Side-chain chemistry at a nanobody interface with a phage tail assembly protein

The surface covered by this nanobody lies on a phage tail assembly protein from Nitrobacteraceae, or possibly one domain of it. It comprises a lysine-rich loop, the helix that follows, and a second patch of helix and loop nearer the C-terminus. The structures are modeled, not measured, so every effect on binding described here is a prediction.

Target sequence: MTNQTTTFTPTEPIAYNDKTYPALTLHKMKAKDLVAADLVTGETRKSFAIIASMAGVPIGVVEDLDIDDFERLSEVAAPLMGKSARAAIKAAKEKTAE

Starting nanobody: QVQLQESGGGLVQAGGSLRLSCAASGNISGIDLMGWYRQAPGKEREFVAGIDDDGQILYADSVKGRFTISRDNAKNTVYLQMNSLKPEDTAVYYCAVIRRDSGGPNDYTRYWGQGTQVTVSS

Numbering is sequential along each chain and follows no antibody scheme. Each trial edits the template, the best nanobody so far, and is judged against it.

The first trial changes D to E at position 54 in CDR2, where the aspartate forms a salt bridge with target K30. Predicted affinity is essentially unchanged, and the template stays. E54 keeps the bridge, although binder Y108 loses its hydrogen bond to the backbone of target M29. The flexible lysine can probably reach an acid of either length.

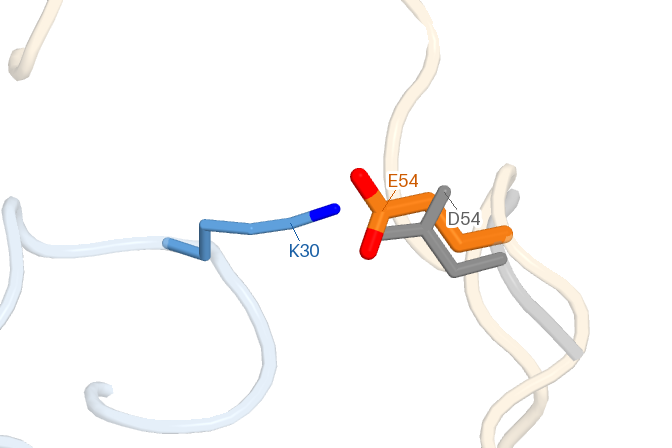
D to E at position 54 beside target K30, with the old side chain gray, the new one orange and target residues blue. Each close-up shows one of several predicted models, with close polar atoms joined by dashes; the text counts only contacts that most of the models share.

The second trial changes D to Y at position 52, a CDR2 residue that only grazes target K30 and K32. The variant falls far behind in the prediction and is dropped. It has no reliable pose, so any explanation is tentative, but a bulky ring may fit poorly where a small acid sat near these lysines.

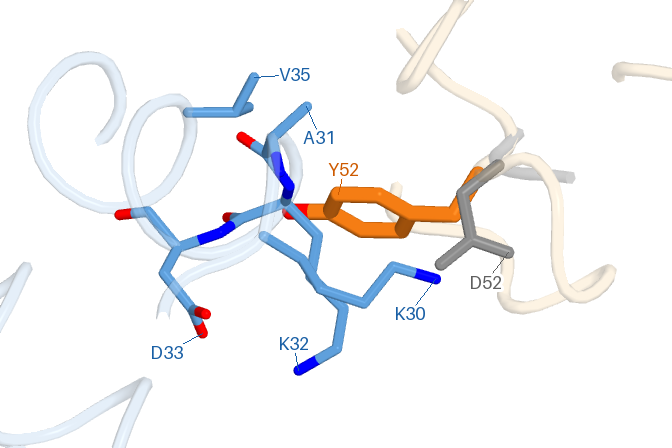
D to Y at position 52, overlaid on the template's pose, with target K30, A31, K32, D33 and V35.

The third trial pairs I to T at position 28 in CDR1 with D to E at position 107 in CDR3. I28 has no lasting contact with the target, while D107 rests on target G82 and hydrogen-bonds to the K83 backbone. Predicted affinity rises, and both edits enter the template. E107 keeps those contacts, packs on target K83, and adds hydrogen bonds to the backbone and side chain of S84. Binder L58 also meets target V35. As T28 makes no steady contact, the longer reach of glutamate is the likelier cause, though it is not isolated.

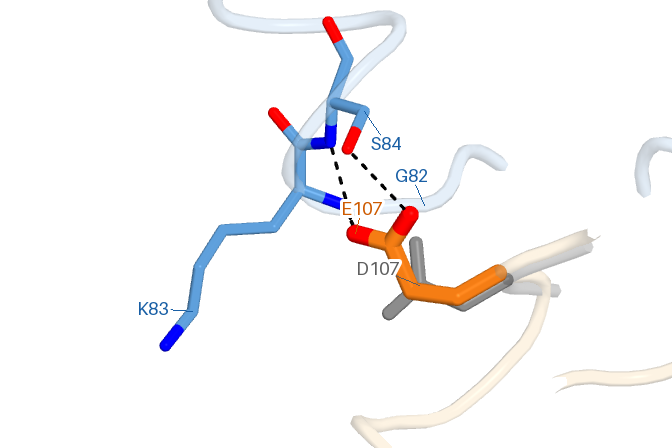
D to E at position 107 with target G82, K83 and S84.

The fourth trial combines D to E at position 32 in CDR1 with E to D at position 107. D32 bridges to target K30, lies against A31 and hydrogen-bonds to its backbone, while E107 holds target G82 through S84. The pair scores below the template. E32 retains only the backbone bond, and D107 loses its bonds to the K83 backbone and S84 side chain. Binder D52, which bridges to K30 in this template, lets go, and L58 leaves V35. Either edit could contribute.

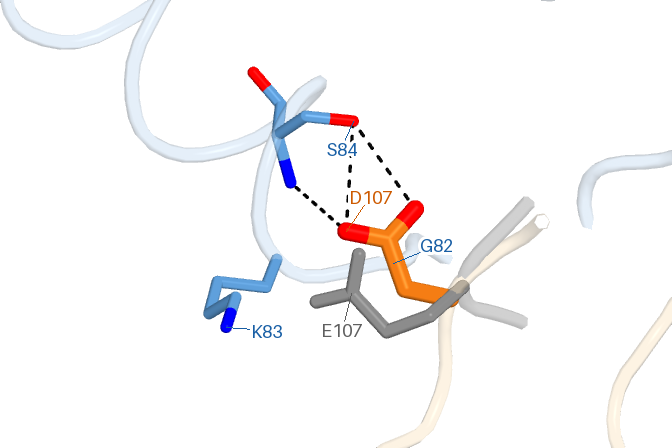
E to D at position 107 with target G82, K83 and S84.

The fifth trial changes D to E at both positions 32 and 52, each of which pairs with target K30. The result is a predicted loss. E32 keeps just its bond to the target A31 backbone, and E52 lies against K32 instead of K30. Binder D53 loses K30 too, and L33 slips off A31 and K32, though R110 gains a bond to the target L34 backbone. Preserving charge apparently does not preserve geometry.

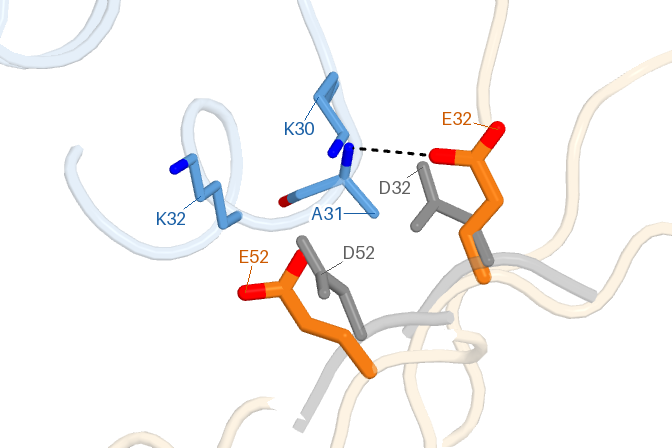
D to E at positions 32 and 52 with target K30, A31 and K32.

The sixth trial makes D to E at position 32 alone, replacing the aspartate that touches target K30 and A31. It comes out behind in the prediction. Again only the A31 backbone bond survives, and binder D52 also loses its bridge to K30. In this template, the extra methylene seems enough to disturb the acids around the lysine.

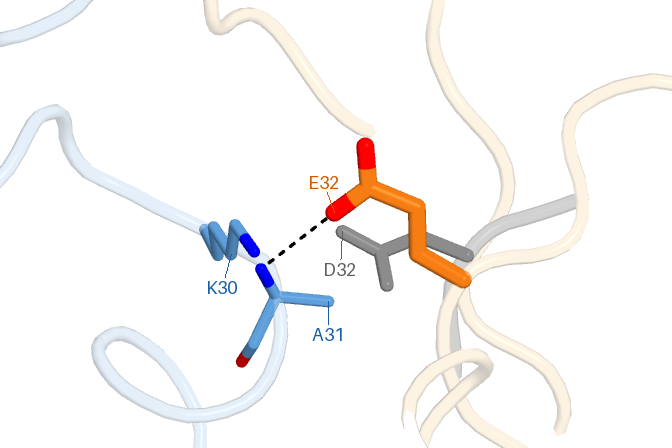
D to E at position 32 with target K30 and A31.

The seventh trial changes N to R at position 106 in CDR3, where asparagine hydrogen-bonds to the backbone of target L80 and packs on M81. This brings a predicted gain and a new template. R106 lies along target K28, M29, L80 and M81 and bonds to the P79 and L80 backbones. Its long chain and hydrogen-bond donors plausibly outweigh the like charge of nearby K28. Elsewhere, binder D32 gives up its bridge to target K30, and L58 leaves K32.

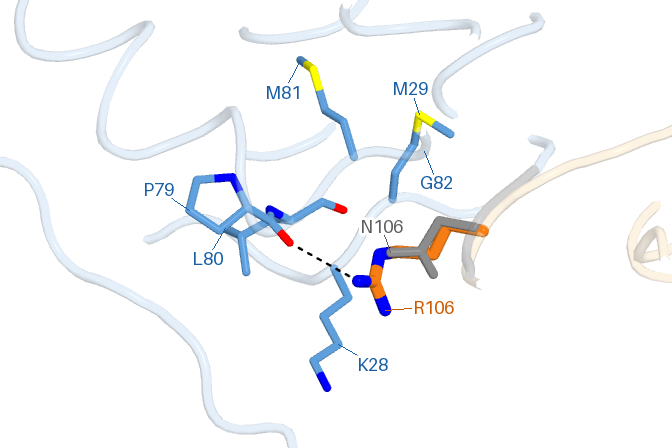
N to R at position 106 with target K28, M29 and P79 through G82.

The eighth trial combines D to Y at position 32 with R to Y at position 106. D32 now packs on target K30 and A31 and keeps its backbone bond, while R106 spans the patch from K28 to M81. Predicted affinity falls sharply. No dependable pose emerges, and the effects of the two rings cannot be separated.

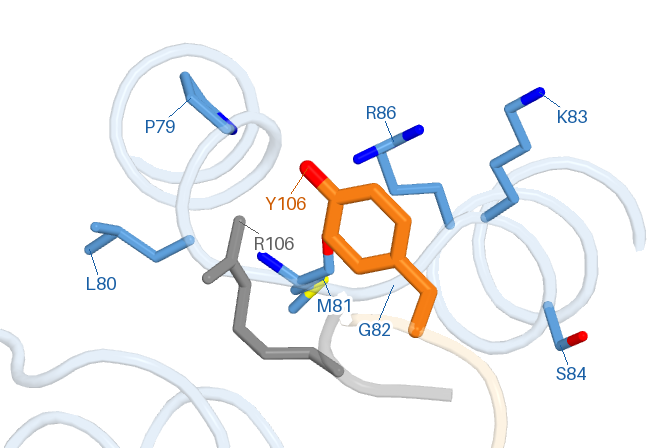
R to Y at position 106, superposed on the template's pose, with target P79 through S84 and R86.

The ninth trial changes L to V at position 33 in CDR1 and D to E at position 54. L33 covers target A31, K32 and V35, and D54 bridges to K30. The variant scores far below the template. V33 no longer reaches K32. E54 keeps its bridge, but binder D52 and D53 lose theirs and D32 loses its backbone bond. New contacts from binder F47 to target D38 and Q56 to K32 do not compensate. Since E54 was neutral earlier, the shorter, branched valine is the stronger suspect.

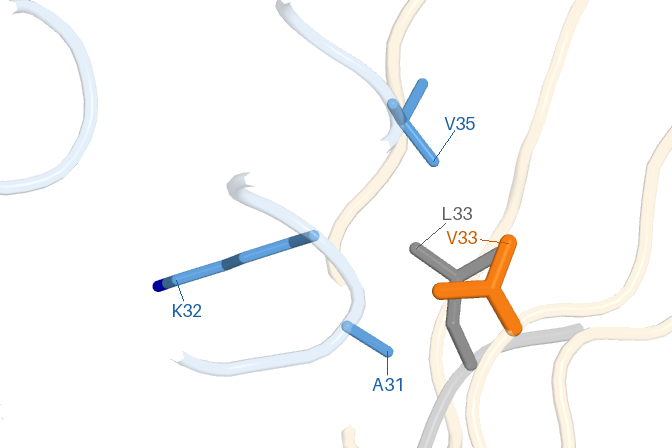
L to V at position 33 with target A31, K32 and V35.

The tenth trial makes D to Y at position 54 and I to L at position 57, both in CDR2. D54 pairs with target K30, whereas I57 has no steady contact. A large predicted loss follows. Y54 merely leans on K30, and L57 still makes no steady contact. Binder D32 comes off target A31, and L33 off K32. Removing the charge probably matters most, although an indirect effect of L57 remains possible.

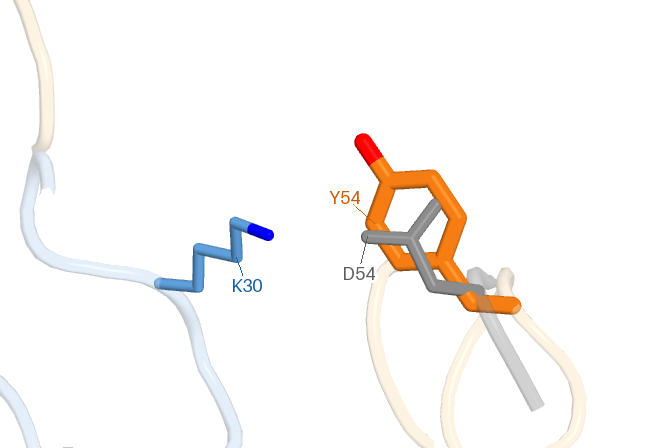
D to Y at position 54 with target K30.

The eleventh trial combines two CDR3 edits, P to G at position 105 and Y to E at position 108. P105 just brushes target G82, while Y108 packs on M29, K30, A31 and L34 and bonds to the M29 backbone. The pair comes out far behind in the prediction, with no trustworthy pose. Glutamate may be a poor substitute for a ring on this largely nonpolar patch, and glycine may loosen the loop.

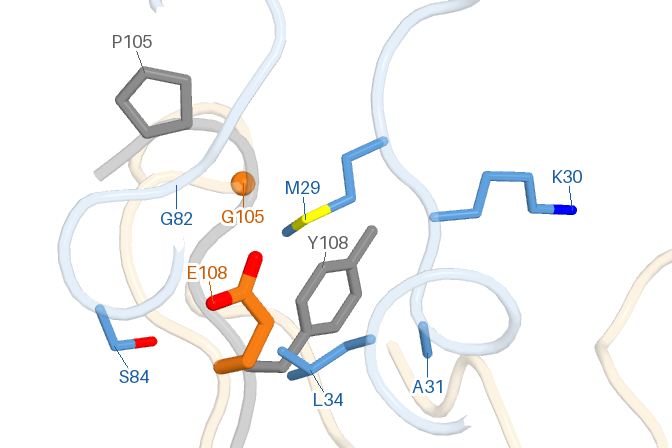
Y to E at position 108 and P to G at position 105 with target M29, K30, A31, L34, G82 and S84.

The twelfth trial changes D to H at position 52 and R to N at position 106, replacing a partner of target K30 and the arginine lying over L80 and M81. Predicted affinity falls steeply, and the pose is uncertain. The reversion undoes an earlier gain, and histidine removes a negative charge, so both may contribute.

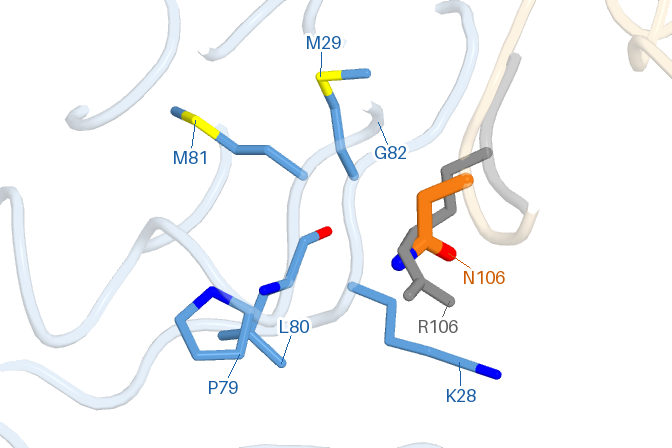
R to N at position 106 with target K28, M29 and P79 through G82.

The thirteenth trial joins D to E at position 32 with D to H at position 52. D32 touches target K30 and A31, and D52 bridges to K30. The design scores below the template. E32 holds only A31, while H52 packs on K30, A31 and K32 without a salt bridge. Binder D53 and D54 lose K30, L33 leaves A31, and D54, Q56 and L58 turn to target K32. Attention to this neighboring lysine seems not to repay the lost bridges.

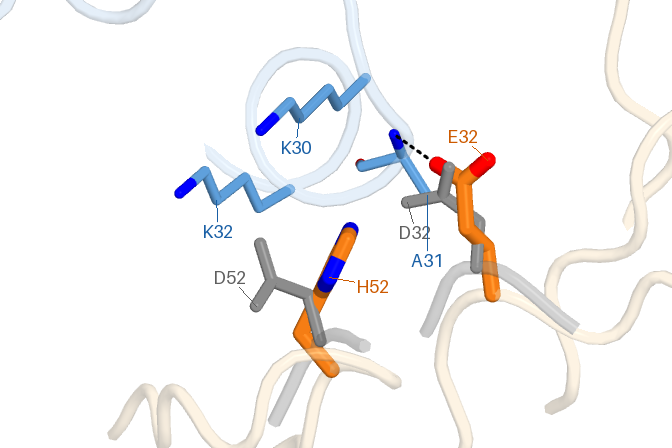
D to E at position 32 and D to H at position 52 with target K30, A31 and K32.

The fourteenth trial makes R to Y at position 106 alone, replacing the arginine that packs across both target patches and bonds to the P79 and L80 backbones. The outcome is a predicted loss. Y106 still packs on target K28, L80 and M81 and gains a hydrogen bond to Q4, but loses M29 and the backbone bonds. Bulk alone appears insufficient. The milder loss also suggests that Y32 added to the damage in the eighth trial.

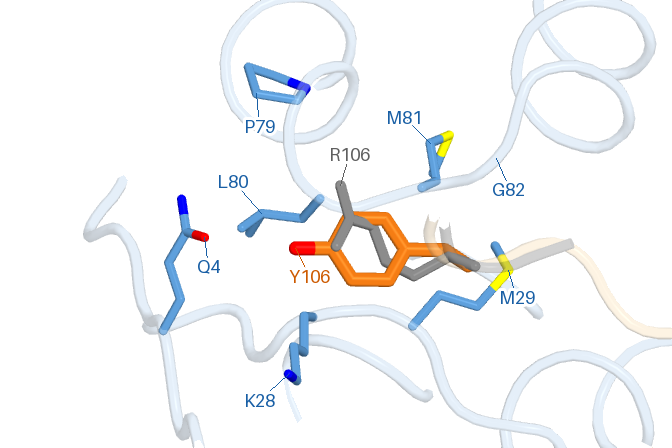
R to Y at position 106 with target Q4, K28, M29 and P79 through G82.

The fifteenth trial changes Y to T at position 108, where the ring rests on target M29, K30, A31 and L34. The variant scores far below the template and cannot be placed with confidence. Threonine keeps a hydroxyl but lacks the ring's reach and surface, which suggests that these matter here.

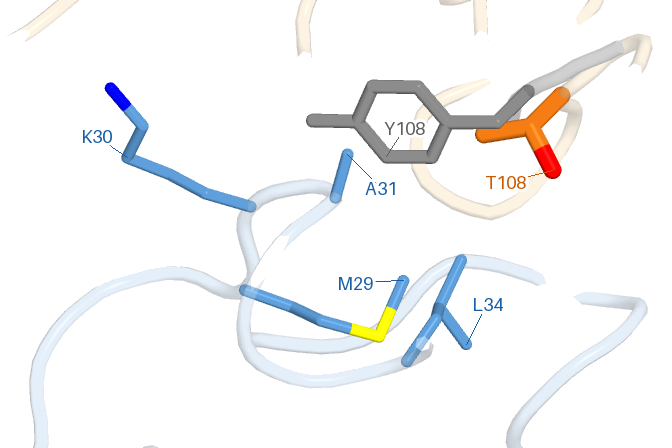
Y to T at position 108, laid onto the template's pose, with target M29, K30, A31 and L34.

The sixteenth trial pairs D to E at position 32 with I to W at position 98 in CDR3. D32 packs on target K30 and A31 and bonds to the A31 backbone, while I98 touches only A31. The pair comes out ahead in the prediction and becomes the template. E32 preserves the aspartate's contacts, W98 extends to target V35, and binder Y108 shifts from M29 to bond with the A31 backbone. The indole's wider nonpolar coverage is a plausible cause, but it is never tested alone. E32 may cost less now because the aspartate had already lost its salt bridge.

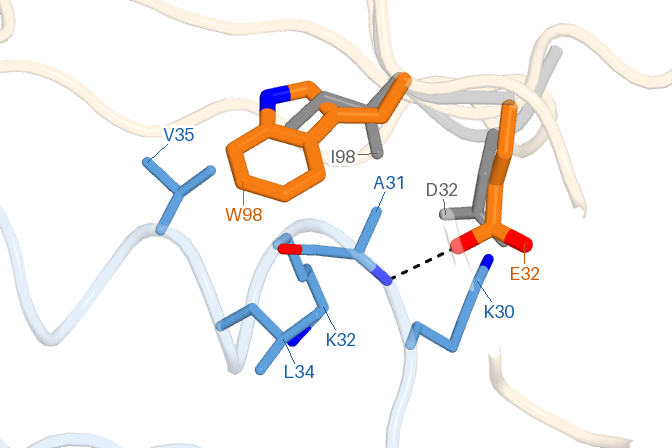
D to E at position 32 and I to W at position 98 with target K30, A31, K32, L34 and V35.

The seventeenth trial makes P to F at position 105 and R to P at position 106. P105 lightly touches target G82, while R106 packs on K28, M29, L80 and M81 and bonds to the L80 backbone. Predicted affinity falls. F105 reaches target P79, and P106 still touches K28, M29 and M81 but loses L80 entirely. Proline cannot donate a hydrogen bond, which may explain the loss, though F105 could share responsibility.

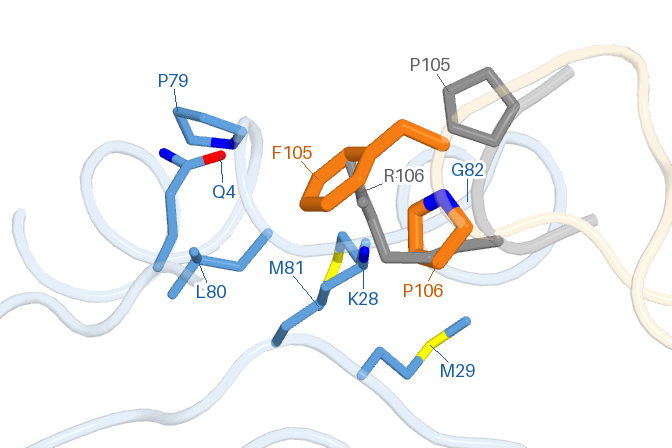
R to P at position 106 and P to F at position 105 with target Q4, K28, M29 and P79 through G82.

The best design is therefore that of the sixteenth trial, carrying T28, E32, W98, R106 and E107. Its modeled interface is confident, and its predicted affinity is far above that of the starting nanobody.

Final nanobody: QVQLQESGGGLVQAGGSLRLSCAASGNTSGIELMGWYRQAPGKEREFVAGIDDDGQILYADSVKGRFTISRDNAKNTVYLQMNSLKPEDTAVYYCAVWRRDSGGPREYTRYWGQGTQVTVSS

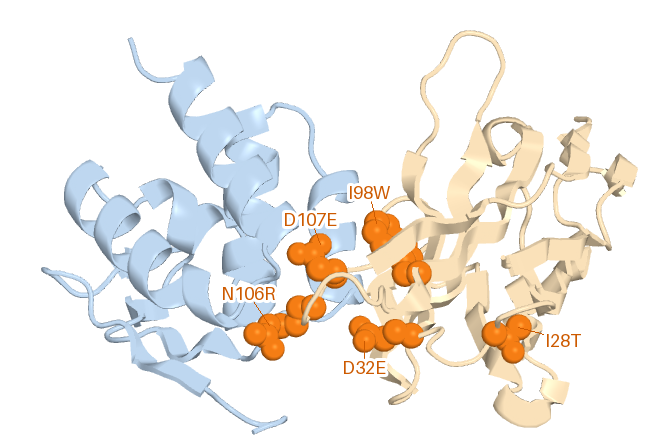
The final complex, with the target pale blue, the binder pale orange and side chains that differ from the start as orange spheres.

The predictions favor a binder that surrounds target K30 with acids at positions 52, 53 and 54, with aspartate at 52 and either length at 54. Over target A31 and V35 they favor nonpolar bulk, from leucine at 33 and probably tryptophan at 98, with tyrosine at 108 beside K30 and A31. Position 32 keeps an acid bonded to the A31 backbone, its suitable length depending on context. At the second patch, they favor long polar side chains that reach the target backbone: arginine at 106 for L80, and probably glutamate at 107 for K83 and S84. Binder Y37 and R110 engage target D38, and F47 and L58 cover V35 and L39, though none of these is tested by an edit. The predictions argue against rings in place of the acids around K30, smaller side chains at 33 or 108, and replacing the arginine at 106.